# Side-chain substitutions in a minibinder against a GIY-YIG domain protein

The starting design was a helical minibinder of 78 residues, modelled with its first and fourth helices against a GIY-YIG domain-containing protein from a Poribacteria bacterium.

Target sequence: MSKIEDFAFYGVTGHQYIFQVYPIGTEFKDIGGVYIFSRREINSQGSGTHNLLYIGQSISFPRRLTRLHDKWNSVFRNGGNCVCVYSDLNDGNRNKIEEDLIRKYQPPLNKRFE

Starting binder sequence: QDGKSLSEIYYDFLTNYARDFAPYLSEETKAALREAIQELKDNANGDDAEAKAIVLKYGDRLAKYPTLRAFRDFVLAQ

In silico complex, binder last:
């Protein structure tokens, strides 16, 4: 299953994070990092744009990014079609990056208990 | 997304997926995708049950590919 693109997201700190964008349901190797569920659309210039629906982190993408994810159905109902990933195996880094991005983008599905 | 019918959500998902990935699909899956998209378009005024039935009619033909299988499973759970 093929990567769609690389895409830059910027945290509230201004730090740039280059994410790899995949269609939702992609089967990942056993790696971890920060992930974003997004609704990706193509604008009139042919470029991808992303509405960020949920931001999380995991030590294992394949164990976390399945239909058992508590936001899985809500992502689809909100038109989500992509999972964007940033690989990082350091717990402190993942938490810091996740927080930086959540504060910047305030995704609608992060506003409950996550 | 608020205010979108299930028919619109399903149509948008499948058309966005087809735009990026149709050339990489088997001919059988491409045909199922085109047929599902067209039927959803033809039944845009249908209720949620009709939209679900349309997608699931093609579900097994779509499910060969992980993203389309994830979508079919989502539709089944509705």
């Amino acid at each position: 299953m093929s990567k769609i693109e690389d895409f830059a997201f910027y945290g509230v700190t201004g730090h740039q994070y280059i994410f790899q964008v995949y269609p939702i349901g992609t089967e990942f190797k056993d790696i971890g990092g920060v992930y974003i569920f997004s609704r990706r659309e193509i604008n009139s210039q042919g470029s991808g744009t992303h509405n960020l629906l949920y931001i999380g982190q995991s030590i294992s993408f394949p164990r976390r990014l399945t239909r058992l994810h508590d936001k899985w159905n809500s992502v689809f109902r909100n038109g989500g079609n992509c999972v964007c990933v940033y690989s990082d195996l350091n717990d402190g880094n993942r938490n810091k990056i996740e927080e930086d991005l959540i504060r910047k983008y305030q995704p609608p599905l992060n506003k409950r208990f996550e | 997304q608020d205010g979108k019918s299930l028919s619109e959500i399903y149509y948008d998902f499948l058309t966005n997926y087809a735009r990026d990935f149709a050339p990489y699909l088997s001919e059988e899956t491409k045909a199922a995708l085109r047929e599902a998209i067209q039927e959803l378009k033809d039944n845009a005024n249908g209720d949620d049950a009709e939209a679900k039935a349309i997608v699931l009619k093609y579900g097994d033909r779509l499910a060969k590919y992980p993203t389309l299988r994830a979508f079919r499973d989502f539709v089944l759970a509705q």

From helix 1, F13 rested on target I24, F76 and N81, F21 on target I4 and P23, and R19 on target I42, while D20 formed a salt bridge with target R40. From helix 4, P66 and T67 lay against the target's P23–E27 stretch, F71 and F74 met the target helix bearing F76, and R69 and D73 paired with target E27 and R67, respectively.

All structures and effects described here are predictions from a structural model, unverified by experiment. Each mutant was made from, and compared with, the best design so far, termed the parent.

## The chain ends and the central contact surface

Should T15S and Q78A be adopted, the model indicated, the target would be held about equally tightly. Position 15 made no steady contact with either side chain, and alanine removed only the glancing contact of Q78 with target N73 and R77. Binder R19 also came close to the like charge of target R40. The starting design remained the parent.

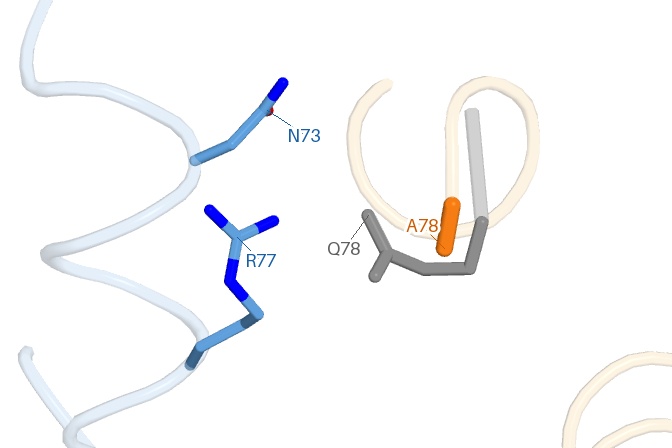
Q78A beside target N73 and R77, with the old side chain in gray, the new one in orange and target residues in blue. The close-ups each come from a single predicted structure, whose polar contacts are dashed; a bond that most other predictions lack is treated as absent in the text.

Once F71V and F74D were made, the predicted interaction was severely undermined. Both phenylalanines had packed on target F76, and F74 also on target N73 and R77, but the mutant could not be placed with confidence. Shrinking one ring and replacing the other with a carboxylate probably dismantled a hydrophobic cluster.

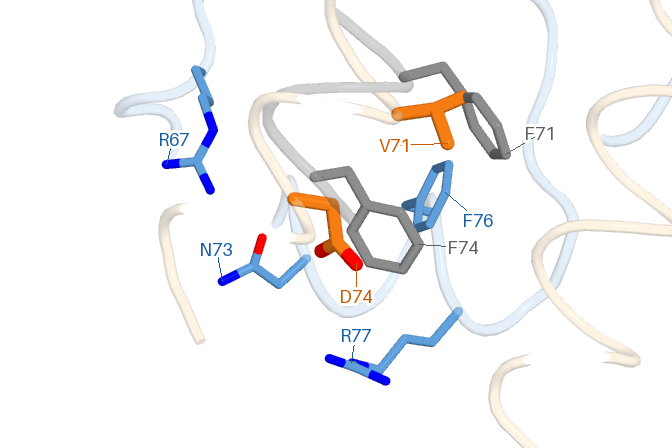
F74D and F71V with target R67, N73, F76 and R77.

In the presence of Q1H and D73E, modelled binding appeared essentially unaffected. Histidine gave up the light contact of Q1 with target R77 and N78. The longer glutamate kept the salt bridge to target R67 and also packed against it. Neither substitution was retained.

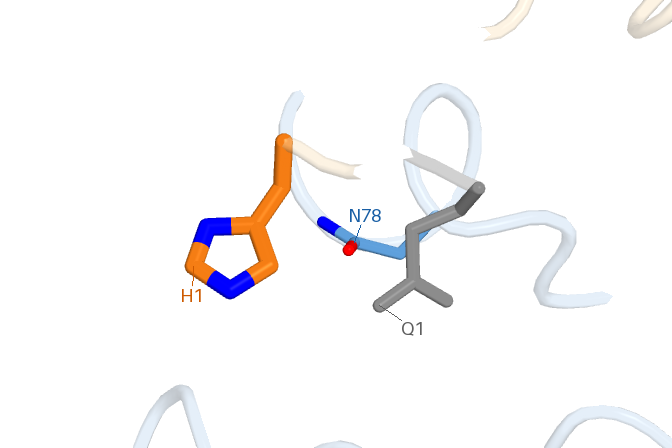
Q1H near target N78, with the old binder laid onto the new pose.

T67F yielded a binder predicted to grip the target far less firmly. Threonine had packed on target P23 and I24 and hydrogen-bonded to the I24 backbone. Phenylalanine lacks the hydroxyl and was probably too bulky to sit so near the target main chain; no reliable pose emerged.

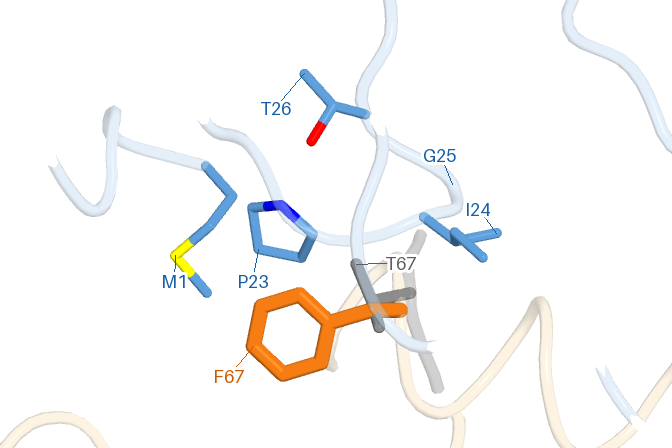
T67F with target M1, P23, I24, G25 and T26.

Under F21E and F71L, computed affinity went down sharply. The binding geometry became uncertain, so no new contacts could be assigned. Glutamate is a poor partner for nonpolar target I4 and P23, and leucine may have covered target F76 less well than a ring, but the two effects could not be separated.

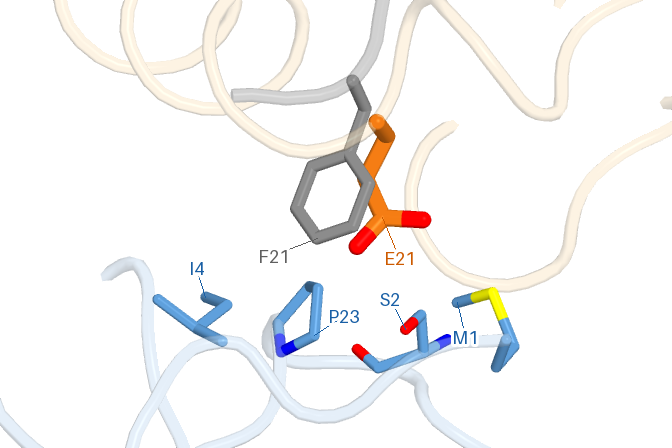
F21E with target M1, S2, I4 and P23.

## Helices 1 and 2

The E28D/A31E mutant was predicted to gain affinity for the target. Neither helix 2 position made steady contact before or after, although binder Q78 acquired a hydrogen bond to target R77. Any benefit was presumably indirect, and the contacts did not reveal its origin. This mutant became the parent.

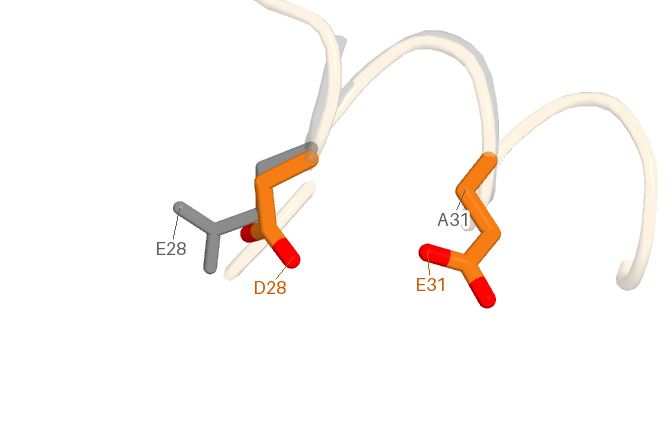
E28D and A31E, with no target residue close enough to be drawn.

With S7N adopted, the target was expected to be held more tightly still. Neither serine nor asparagine at this helix 1 position touched the target steadily. A hydrogen bond appeared between binder Q78 and target N73, though how the substitution would promote it was unclear. S7N was carried forward.

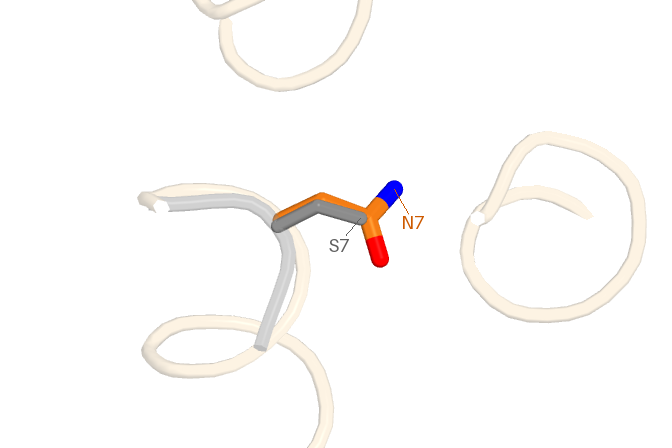
S7N, with no target residue near enough to be shown.

Once R19Y was introduced, the modelled interaction was greatly weakened. Tyrosine packed on target I42 as arginine had, while the bond from binder Q78 to target N73 disappeared. So modest a change hardly explained the penalty, although arginine's charge or flexibility may have mattered.

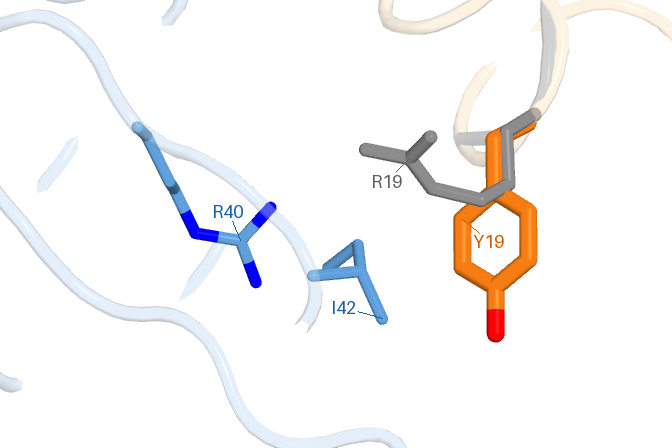
R19Y with target R40 and I42.

## Helix 4 and the polar rim

In the presence of P66H and F74A, predicted binding appeared greatly diminished. P66 had rested on target E27, and F74 on target N73, F76 and R77; the mutant had no dependable pose. Alanine could not have filled the space left by the ring, and replacing proline may also have disturbed helix 4.

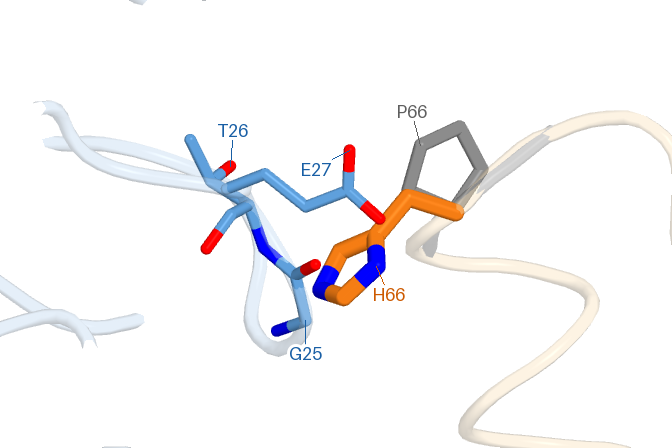
P66H with target G25, T26 and E27, the mutant laid onto the earlier design's pose.

F71V with D73W gave a binder expected to hold the target much less firmly than the parent. In the parent, F71 lay on target F76, whereas D73 by now only brushed target R67. The model again failed to settle on a placement. Lost packing at position 71 and the bulk of tryptophan were both plausible causes.

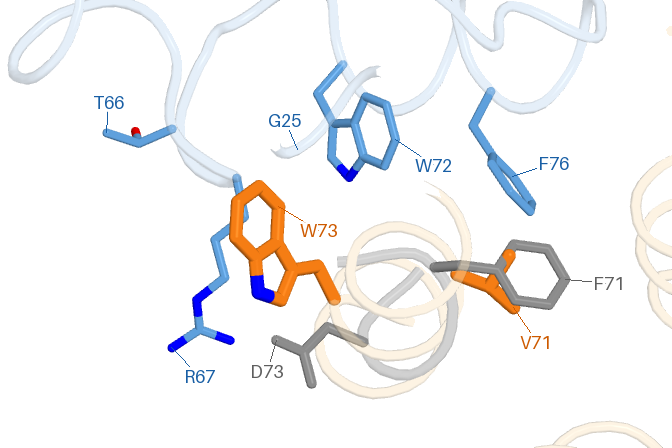
D73W and F71V with target G25, T66, R67, W72 and F76.

Under D73E alone, predicted affinity went down. Glutamate made no steady contact where aspartate had grazed target R67, and binder P66 and R69 both lost hold of target E27. Since this substitution had been tolerated alongside Q1H in the starting design, its effect seemed to depend on the surrounding sequence and pose.

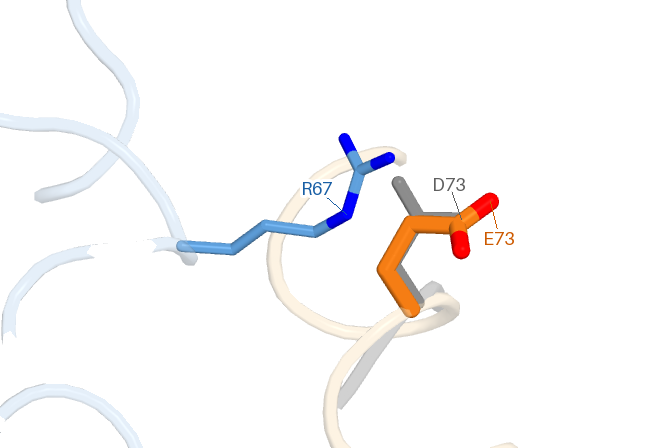
D73E with target R67.

The N16M mutant was predicted to lose much of the parent's affinity. In helix 1, asparagine had lightly touched target R40 and N81, whereas methionine packed on target R39 and N81. However, binder P66 and R69 parted from target E27, and binder Q78 from target N73. The longer side chain may have won local packing by displacing the binder.

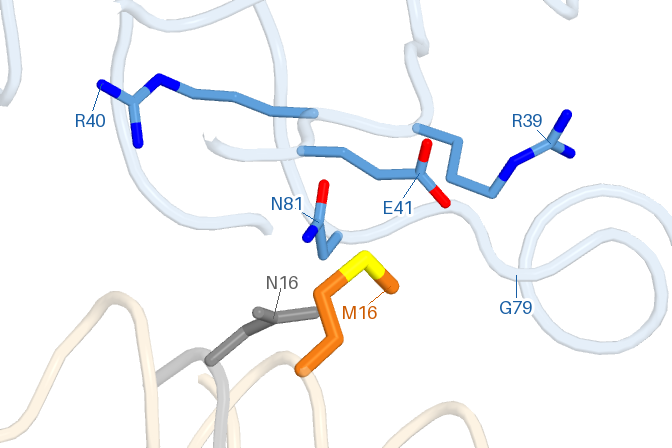
N16M with target R39, R40, E41, G79 and N81.

Should R69Y be adopted, the calculations suggested, the target would be held more weakly. Uncharged tyrosine could not replace the salt bridge to target E27 and found no other steady partner, and binder P66 also left E27. The loss of both contacts plausibly loosened this edge. The parent was kept.

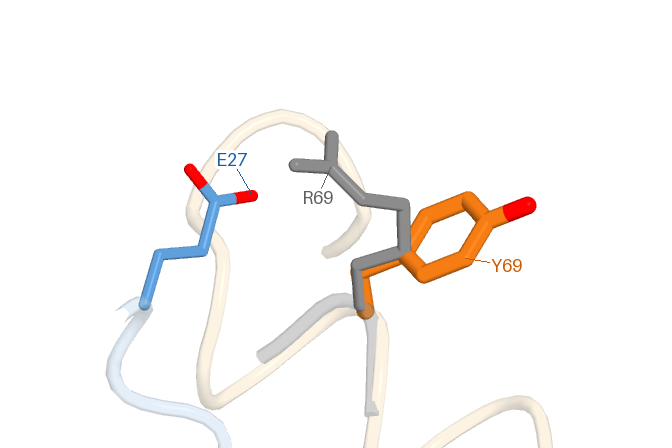
R69Y with target E27.

## The aromatic positions of helices 1 and 4

Once F13N and F21L were made, the computed interaction was heavily undermined. F13 had packed on target I24, F76 and N81, but asparagine only skimmed target F76, G80 and N81. Leucine kept target P23 while losing S2 and I4. Binder Y24 reached target S2 and binder T67 reached target G25, but the hydrogen bond to the target I24 backbone and the contacts with target E27 were lost. The smaller side chains apparently let the interface shift.

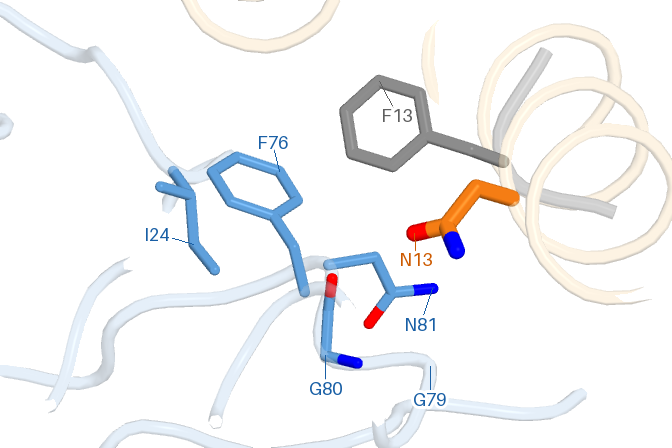
F13N with target I24, F76, G79, G80 and N81.

In the presence of F74R, modelled binding appeared drastically diminished. No trustworthy pose remained once the ring that had lain on target N73, F76 and R77 was replaced. As with aspartate and alanine earlier, hydrophobic packing was probably lost, and arginine would also have placed a positive charge beside target R77.

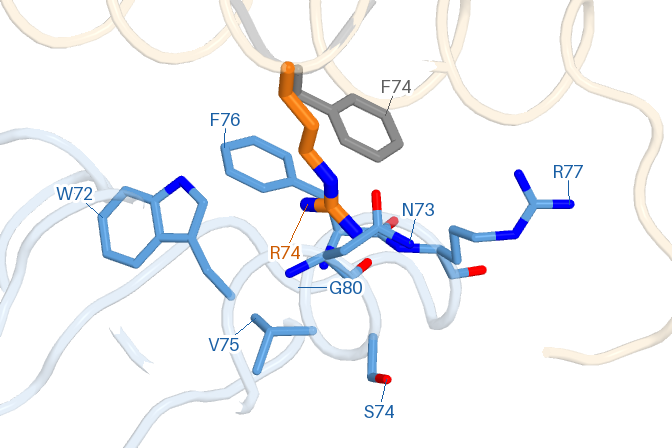
F74R with target W72 through R77 and G80, the mutant laid onto the earlier design's pose.

F13H with E50K yielded a binder predicted to grip the target more firmly. Histidine released target I24 but, unlike asparagine, stayed packed on target F76 and N81, perhaps because it kept a flat ring while offering a polar edge. Position 50, in helix 3, made no steady contact in either form. Binder T67 exchanged its packing and hydrogen bond with target I24 for packing on G25, and binder R69 lost its salt bridge. These changes did not readily explain the gain, and neither substitution could be credited alone. Both were carried forward.

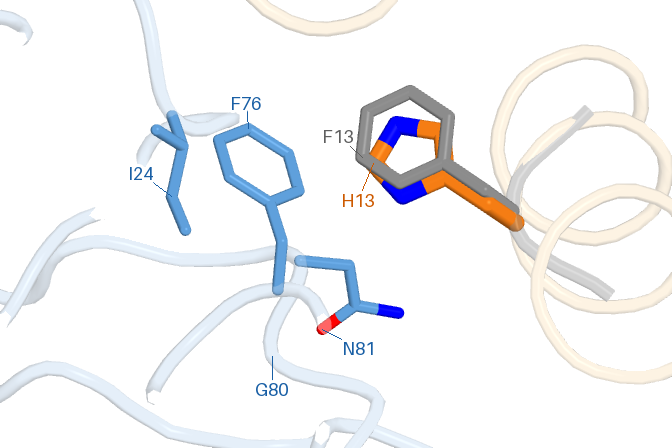
F13H with target I24, F76, G80 and N81.

Under Y17A and F21L, predicted affinity held roughly steady. Alanine removed the marginal contact of Y17 with target P23. Leucine again kept target P23 without S2 or I4, and binder Y24 packed on S2, possibly compensating. This tolerance suggested that F13N had caused much of the earlier loss, although the parents differed. The pair was not retained.

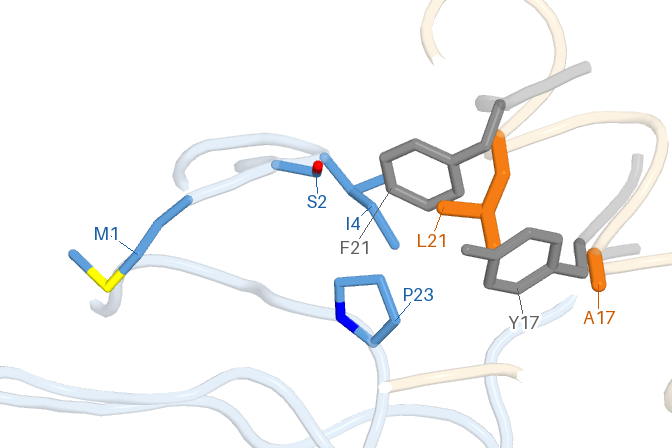
F21L and Y17A with target M1, S2, I4 and P23.

## The interface as a whole

The best design carried S7N, F13H, E28D, A31E and E50K. It had a confidently modelled interface and was predicted to bind far better than the starting design, although only position 13 among these made steady contact with the target.

Final binder sequence: QDGKSLNEIYYDHLTNYARDFAPYLSEDTKEALREAIQELKDNANGDDAKAKAIVLKYGDRLAKYPTLRAFRDFVLAQ

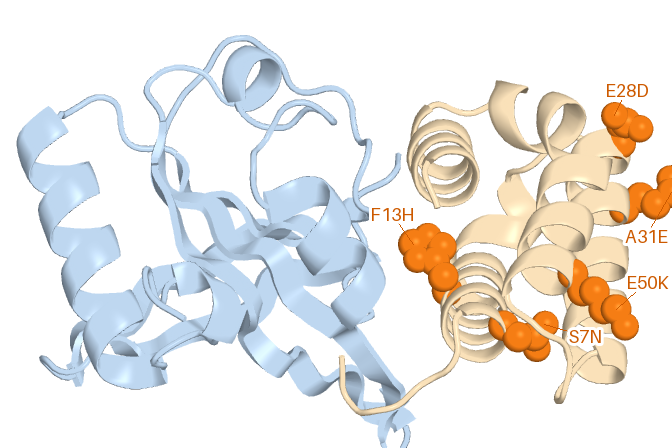
The final complex, with the target in pale blue, the binder in pale orange and side chains that differ from the start as orange spheres.

The predictions favored a cluster of rings around target F76. Phenylalanine at binder position 74 was the clearest requirement; phenylalanine at 71 was also preferred, though never replaced on its own. Position 13 accepted histidine or phenylalanine against target F76 and N81. Along target P23, the model favored a compact threonine at 67 and a hydrophobic side chain at 21, where leucine could serve.

At the rim, the preferred design kept R19 on target I42, P66 on target E27, the untested salt bridge from D20 to target R40, and hydrogen bonds from Q78 to target N73 and R77. Arginine was favored over tyrosine at 69, although its salt bridge did not persist. The predictions argued against charged or small residues in the aromatic cluster, a bulky ring at 67, tyrosine at 19, and longer side chains at 16 or, in the improved background, at 73.